Interviewer: The target is a diguanylate cyclase from Vibrio thalassae: MIIIDIDDFKNINDTYGHIQGDKVIKVVANTLRSLLNNDYVLARIGGEEFALAYVYQGFEYSYQLSQNICRSVREAKVNDACTSPVTVSVGCAIYEAATEFETLYEADKLMYAAKKQGKNRAVVELLSSREKRMSVID

The starting nanobody, numbered sequentially along its chain, is: EVQLVESGGGLVQAGGSLRLSCAASGSIFSRSLMRWYRQAPGKQRELVASIGGDGRSRYVDSVKGRFTISRDNAENTLYLQMNSLKPEDTAVYYCWDLRLSGGIEAYWGQGTQVTVSS

Computed backbone of the complex, before any changes:
Amino acid sequence: MIIIDIDDFKNINDTYGHIQGDKVIKVVANTLRSLLNNDYVLARIGGEEFALAYVYQGFEYSYQLSQNICRSVREAKVNDACTSPVTVSVGCAIYEAATEFETLYEADKLMYAAKKQGKNRAVVELLSSREKRMSVID
Amino acid sequence: EVQLVESGGGLVQAGGSLRLSCAASGSIFSRSLMRWYRQAPGKQRELVASIGGDGRSRYVDSVKGRFTISRDNAENTLYLQMNSLKPEDTAVYYCWDLRLSGGIEAYWGQGTQVTVSS
Repeated sequence: MIIIDIDDFKNINDTYGHIQGDKVIKVVANTLRSLLNNDYVLARIGGEEFALAYVYQGFEYSYQLSQNICRSVREAKVNDACTSPVTVSVGCAIYEAATEFETLYEADKLMYAAKKQGKNRAVVELLSSREKRMSVID
Repeated sequence: EVQLVESGGGLVQAGGSLRLSCAASGSIFSRSLMRWYRQAPGKQRELVASIGGDGRSRYVDSVKGRFTISRDNAENTLYLQMNSLKPEDTAVYYCWDLRLSGGIEAYWGQGTQVTVSS
């Protein structure tokens, strides 16, 4: 499970207006779709937030996907009016087996950890069932 | 099929308290991530607090120690206890529910007004 939040989206709206903010959301959504193959679910879950569920394909896949999300959004061109790079903060919670409902909460927690650590990054954690773990791997 | 109805808002003096409720429909409430958001006049909607199905919670810094998010999974109800209210807490408060049920679906309530007078 991955949760993605656009960094400083309030500033984008305040600086460039809501029409530009909507264009930023579209570019981010299209960028996310371009990184994904079959067997995924991508949803916009808030004004500036996305959630991604996909079939587990090993830790390295999840780590690289999370890093690619951050890089691809930062490198995406929105338009000539927006000169500052758009970035995201990403939380990726990984369960190896089907477990209870904590995946959404843990991905949310990791996304906010990415914001606290300076934004424009992913925090990825491999979780044991019912066992709490802090960020483990970069 | 998922409906969220907020209640408990109103007018209160600074330093006062209110308890907001959000009645949620649906058979999988206990497996949802829920949040309270607020939107002050002329401002963008902002996060207040989050709670997982197991009761773990997180708060934005501006409300830590004053607000408590909780949920009653048996009654399908989300709560926000707001203490030591300040005029800057004046906003429409929204319930939000994120579920994994055949997909990823987010639901919003219609909001309840909270007004804190000085």

Designer: All structures here are computed, and every outcome reflects a prediction about the interface rather than a measured affinity.

Interviewer: What does L100R do in CDR3?

Designer: It is predicted to be harmless, with no real gain. The binder's Leu100 lies against the target's Met1 and Leu104. Arginine keeps Met1 and trades Leu104 for Glu100, apparently an even exchange. The starting design remains the reference, the best so far.

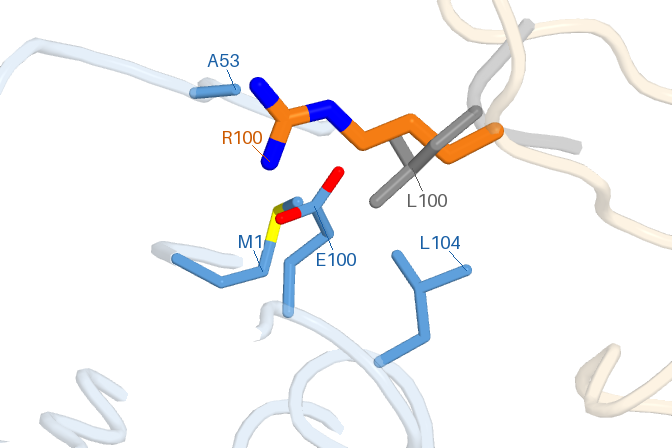
L100R beside target Met1, Ala53, Glu100 and Leu104, with the old side chain gray, the new one orange and target residues blue, as in all close-ups. Each close-up shows one of several predicted models, with close polar atoms joined by dashes; a bond that most other predictions lack is treated as absent in the text.

Interviewer: And R31S, in CDR1?

Designer: This mutant is less likely to bind, by the model, so we keep arginine. Both side chains touch the target's Phe101, but the binder's Arg56 loses its salt bridge to target Glu102. The cost may therefore be indirect.

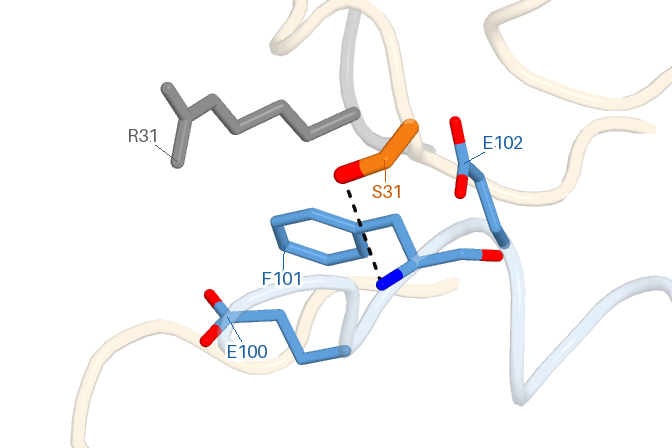
R31S with target Glu100, Phe101 and Glu102.

Interviewer: What about R58F, in CDR2?

Designer: That is predicted to be helpful, and it becomes the reference. Arg58 contacts the target's Lys109 and Tyr112, while phenylalanine also reaches Tyr105 and Asp108. A neutral ring plausibly suits this helix face better than a positive charge beside a lysine.

Three other binder residues gain contacts: Ser50 hydrogen-bonds to Asp108, Val60 meets Tyr112, and Asp61 forms a salt bridge with Lys116. Target Glu102 loses its bridge to binder Arg56, but also its unfavorable closeness to binder Asp54.

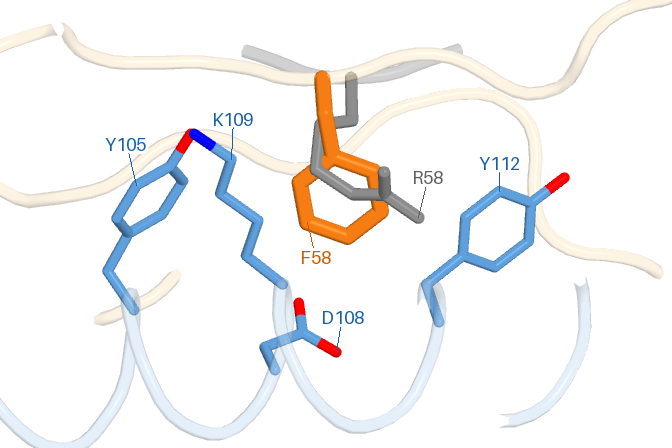
R58F with target Tyr105, Asp108, Lys109 and Tyr112.

Interviewer: How does G103T+I104F fare in CDR3?

Designer: We expect a stronger binder, and both mutations carry forward. Residue 103 only grazes the target's Val41 either way. In the reference, binder Ile104 rests on target Val41, Ala43 and Ala51, and phenylalanine adds Met1, Leu52, Ala53 and Leu104. Fuller coverage of this hydrophobic patch is a likely reason, though the pair cannot be separated. The gain comes despite binder Tyr37 losing its hydrogen bond to Glu49, and binder Asp54 nearing Glu102 again.

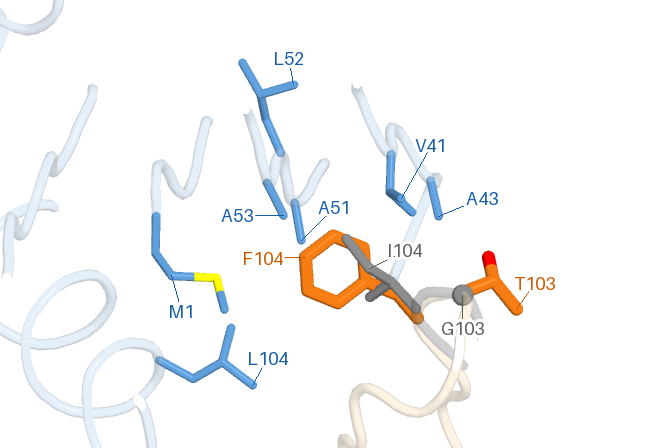
G103T+I104F with target Met1, Val41, Ala43, Ala51, Leu52, Ala53 and Leu104.

Interviewer: Suppose F58R puts the arginine back?

Designer: The model makes binding much less likely, so phenylalanine stays. Arginine forms a salt bridge with the target's Asp108 and still touches Tyr112, but gives up Tyr105 and Lys109, and binder Val60 comes off Tyr112. Broad packing seems worth more here than an ion pair.

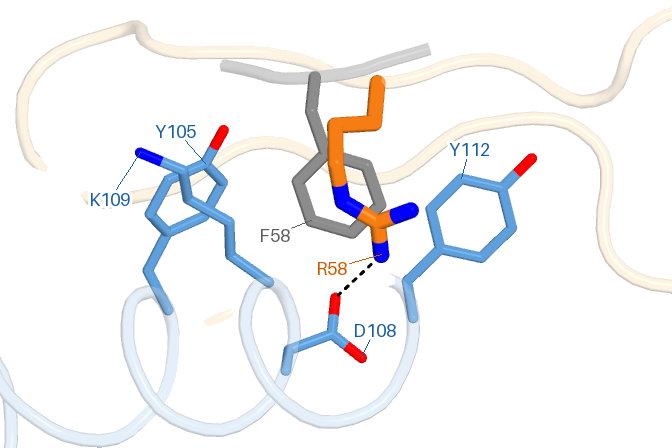
F58R with target Tyr105, Asp108, Lys109 and Tyr112.

Interviewer: What happens with S50G, in CDR2?

Designer: It is predicted to be very harmful, and we leave it out. The serine hydroxyl hydrogen-bonds to the target's Asp108, whereas glycine has no side chain and merely brushes Tyr105. Binder Tyr37 regains its bond to Glu49, but that apparently cannot compensate.

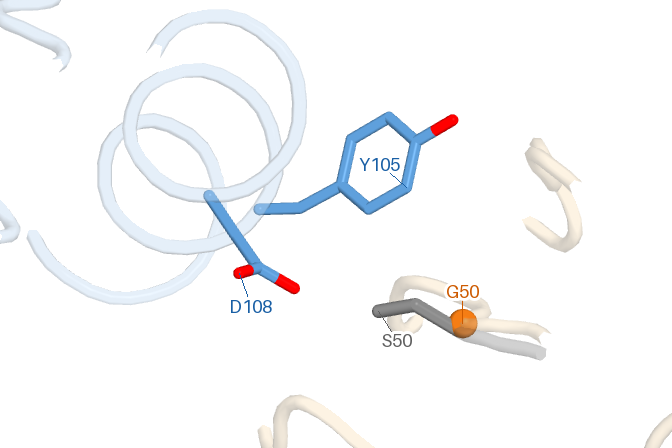
S50G with target Tyr105 and Asp108.

Interviewer: And G52M, in the same loop?

Designer: A far weaker binder is expected, so glycine stays. Gly52 sits just within reach of the target's Glu102 and Tyr105. The methionine mutant cannot be placed reliably on the target, so its contacts are unknown. There may be no room for a long side chain.

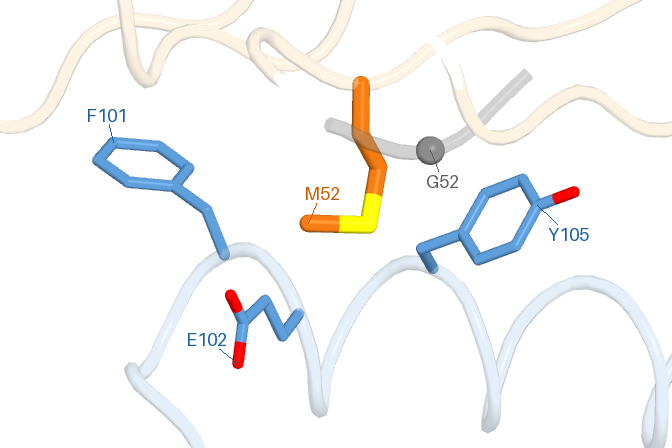
G52M with target Phe101, Glu102 and Tyr105.

Interviewer: What does the model make of S50N?

Designer: It is much less likely to bind, and the reference holds. Asparagine keeps the hydrogen bond to target Asp108, while binder Tyr37 gains Glu49 and binder Phe104 gains Ile45, so the contacts do not explain the drop. Taken with the glycine result, this suggests serine's size and geometry matter as well as its bond.

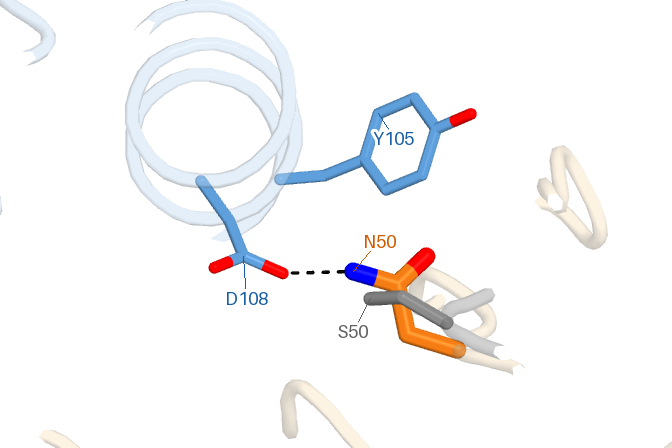
S50N with target Tyr105 and Asp108.

Interviewer: How about R31S+D54K, across CDR1 and CDR2?

Designer: Together they are predicted to be helpful, giving a new reference. Ser31 keeps the contact with target Phe101. Asp54 has a salt bridge to target Lys132, but sits near the equally negative Glu102. Lysine gives up that bridge, lies against Glu102 and hydrogen-bonds to it through the backbone. Relief of repulsion is a plausible cause, especially as R31S alone was unfavorable in the starting design, but no mutant isolates D54K.

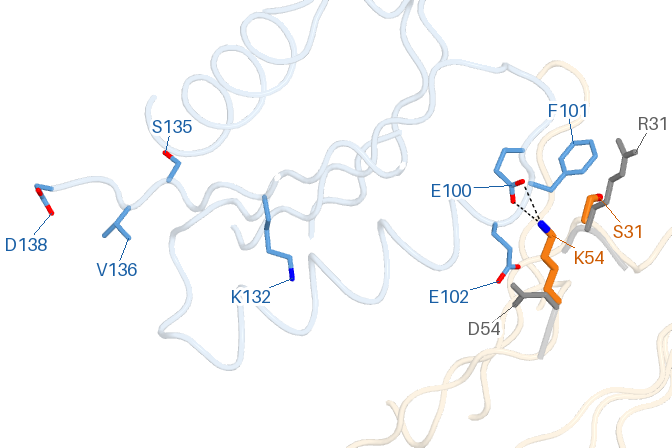
R31S+D54K with nearby target residues, including Phe101, Glu102 and Lys132.

Interviewer: What comes of L98Y, in CDR3?

Designer: This mutant is expected to be a much weaker binder, so we retain leucine. Leu98 contacts the target's Ile45 and Leu104. Tyrosine keeps both and adds Ala51, but the binder's Phe104 loses Ala51 and Leu52. The new ring appears to compete with it for the same hydrophobic space.

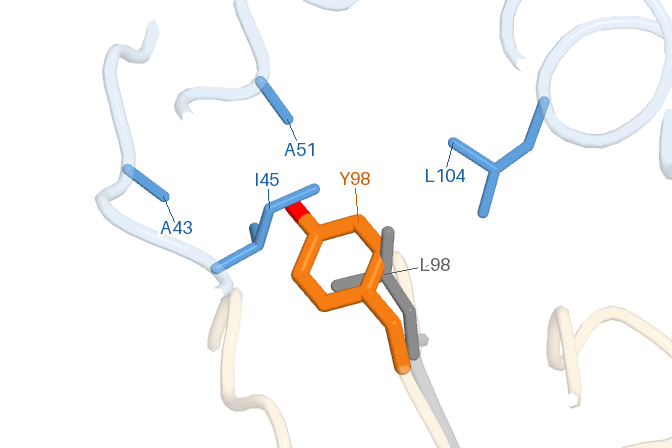
L98Y with target Ala43, Ile45, Ala51 and Leu104.

Interviewer: And F58L+G102T, in CDR2 and CDR3?

Designer: Binding becomes far less likely, by the model, and neither is kept. In the reference, Phe58 spans the target's Tyr105, Asp108, Lys109 and Tyr112, while Gly102 skims Val41. The mutant has no trustworthy placement. Leucine might cover too little of the helix, or threonine might constrain CDR3; we cannot tell which.

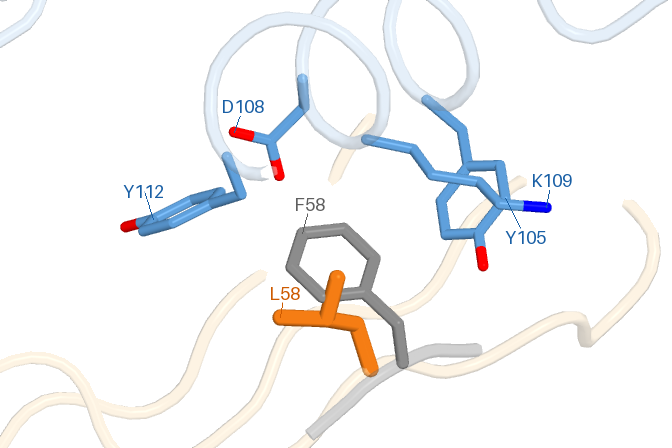
F58L with target Tyr105, Asp108, Lys109 and Tyr112.

Interviewer: What is the outcome for L98F?

Designer: It is predicted to be harmful, though less so than tyrosine, and leucine stays. Phenylalanine also adds target Ala51 to Ile45 and Leu104, while binder Phe104 shifts off Leu52 and gains Leu42. Both rings disturb that neighbor, which suggests bulk is the problem. Tyrosine's hydroxyl may add a further cost in nonpolar surroundings.

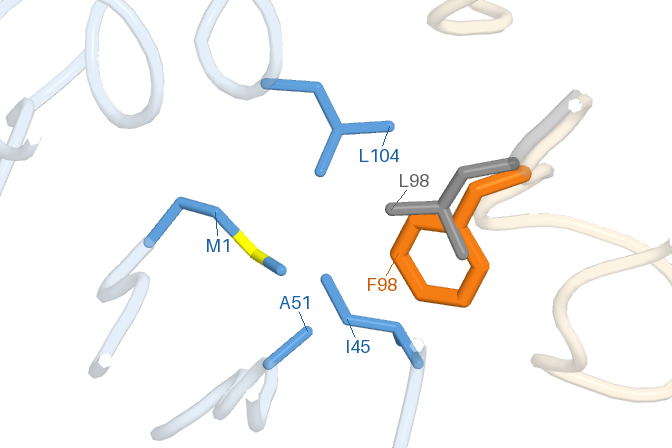
L98F with target Met1, Ile45, Ala51 and Leu104.

Interviewer: What about L33I+R56K, in CDR1 and CDR2?

Designer: We expect a weaker binder and keep the reference. Isoleucine touches the same target residues as Leu33: Leu104, Tyr105 and Asp108. Arg56 lies on target Tyr105 and bridges both Glu102 and Glu106. Lysine keeps Tyr105 but bridges only Glu106, and approaches the target's positive Arg130. Arginine's wider charged group may suit two acids better, although isoleucine's branching could also contribute.

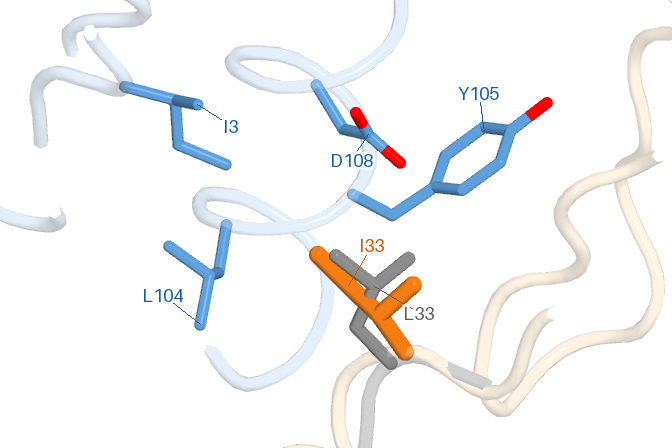
L33I with target Ile3, Leu104, Tyr105 and Asp108.

Interviewer: How does L33S+A106I do, in CDR1 and CDR3?

Designer: The pair is predicted to be severely harmful and is dropped. Small, polar Ser33 hardly reaches the target's Leu104 and Tyr105, and loses Asp108. Binder residue 106 touches target Ile45 as either alanine or isoleucine. Lost packing at 33 is the visible change, but crowding at 106 cannot be excluded.

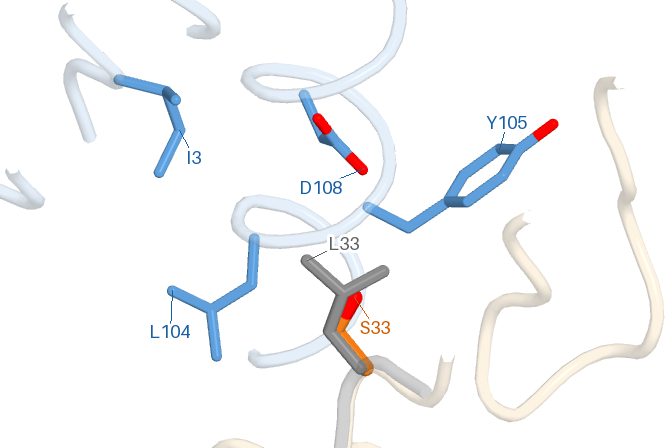
L33S with target Ile3, Leu104, Tyr105 and Asp108.

Interviewer: And I51Y+F104D, in CDR2 and CDR3?

Designer: This one is far less likely to bind, by the model, so the reference stands. Binder Ile51 has only a glancing contact with target Tyr105, whereas Phe104 covers the hydrophobic patch around Val41, Ala43 and Ala51. No dependable complex emerges for the mutant. Burying aspartate there would be costly, but Tyr51 may share the blame.

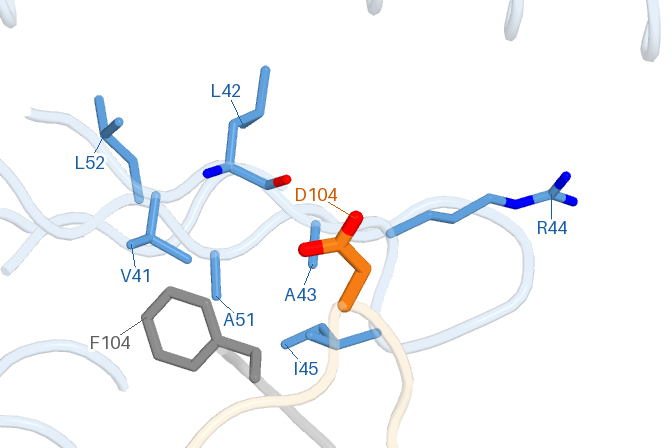
F104D, laid onto the earlier design's pose, with target residues including Val41, Ala43, Ala51 and Leu52.

Interviewer: What does S31T+G53P do, in CDR1 and CDR2?

Designer: The prediction is a weaker binder, so both are left out. Thr31 has no consistent target contact, where serine touches Phe101. Gly53 makes a backbone hydrogen bond to target Glu102; proline, which has no amide hydrogen, instead rests against Phe101 and Glu102. Binder Lys54 also swaps its backbone bond to Glu102 for a salt bridge. Those backbone bonds may matter, though the mutations are not tested apart.

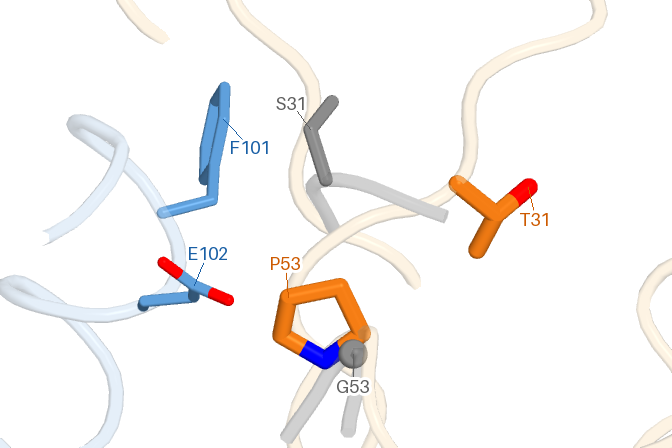
S31T+G53P with target Phe101 and Glu102.

Interviewer: What about G52T+L100Y, in CDR2 and CDR3?

Designer: They are predicted to be very harmful, and the reference is unchanged. Both original residues make only slight contact, Gly52 with the target's Glu102 and Tyr105, and Leu100 with its Met1 and Ala53. The mutant's position on the target is uncertain. That echoes G52M and fits a tight space at 52, but tyrosine's part is unknown.

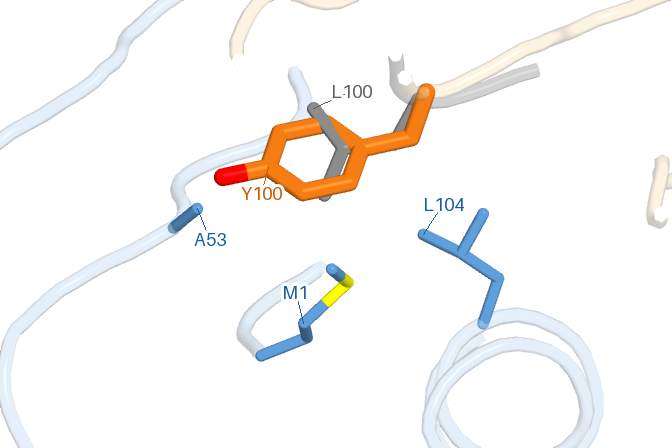
L100Y with target Met1, Ala53 and Leu104.

Interviewer: And Y59E+A106N, in the same two loops?

Designer: The mutant is less likely to bind, by the model, and is not adopted. Tyr59 grazes the target's Tyr112, while glutamate finds no lasting partner. Ala106 sits against target Ile45, but asparagine only brushes Arg44 and Ile45. Binder Asp61 gains a backbone hydrogen bond to Tyr112, yet the more polar pair seems a poorer fit overall.

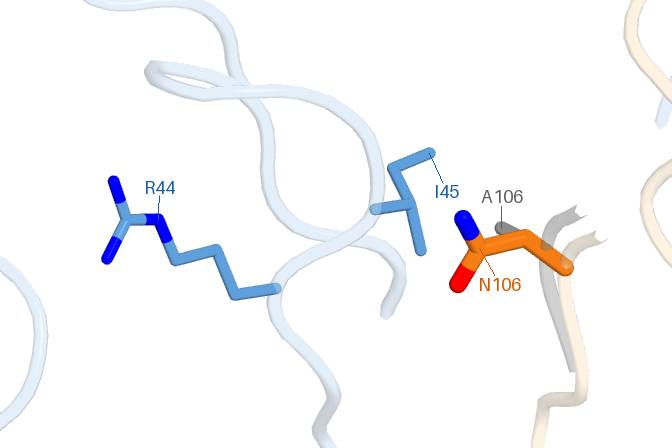
A106N with target Arg44 and Ile45.

Interviewer: Which design comes out best overall?

Designer: The one carrying R31S+D54K+R58F+G103T+I104F. It has a confidently modelled interface and is expected to be a much stronger binder than the start. Its sequence is: EVQLVESGGGLVQAGGSLRLSCAASGSIFSSSLMRWYRQAPGKQRELVASIGGKGRSFYVDSVKGRFTISRDNAENTLYLQMNSLKPEDTAVYYCWDLRLSGTFEAYWGQGTQVTVSS

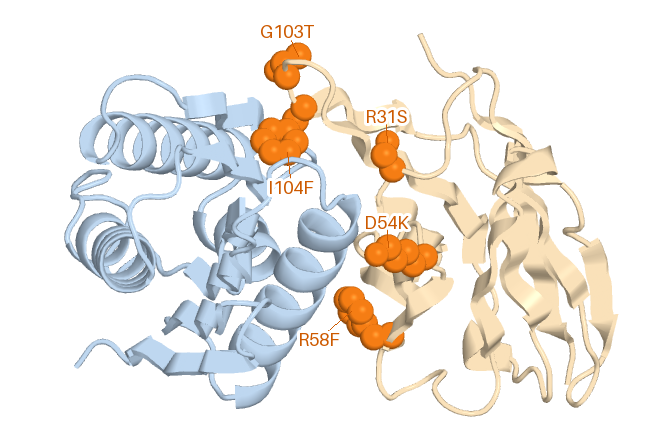
The final complex, with the target pale blue, the binder pale orange and side chains that differ from the start as orange spheres.

Interviewer: So what does this target want from a binder?

Designer: The predictions favor two well-packed surfaces. On the target's hydrophobic strands, they favor a ring at binder position 104, tested together with Thr103, beside leucine at 98. Binder Trp96 and Ala106 flank target Ile45. Along the target helix from Tyr105 to Tyr112, they favor phenylalanine at binder position 58, with Leu33 and Val60 adding packing.

Polar partners complete the modelled interface. Binder Ser50 bonds to Asp108, Arg35 bridges Glu49 and Asp108, Arg56 bridges Glu102 and Glu106, and Asp61 meets Lys116. Near target Glu102, the favored design has glycines at 52 and 53 and lysine at 54, the last introduced with Ser31.

The predictions argue against rings at binder position 98, arginine at 58, glycine or asparagine at 50, and added bulk at 52. Less certainly, since these come from paired mutations, they also disfavor a charge at 104, a small polar residue at 33 and proline at 53.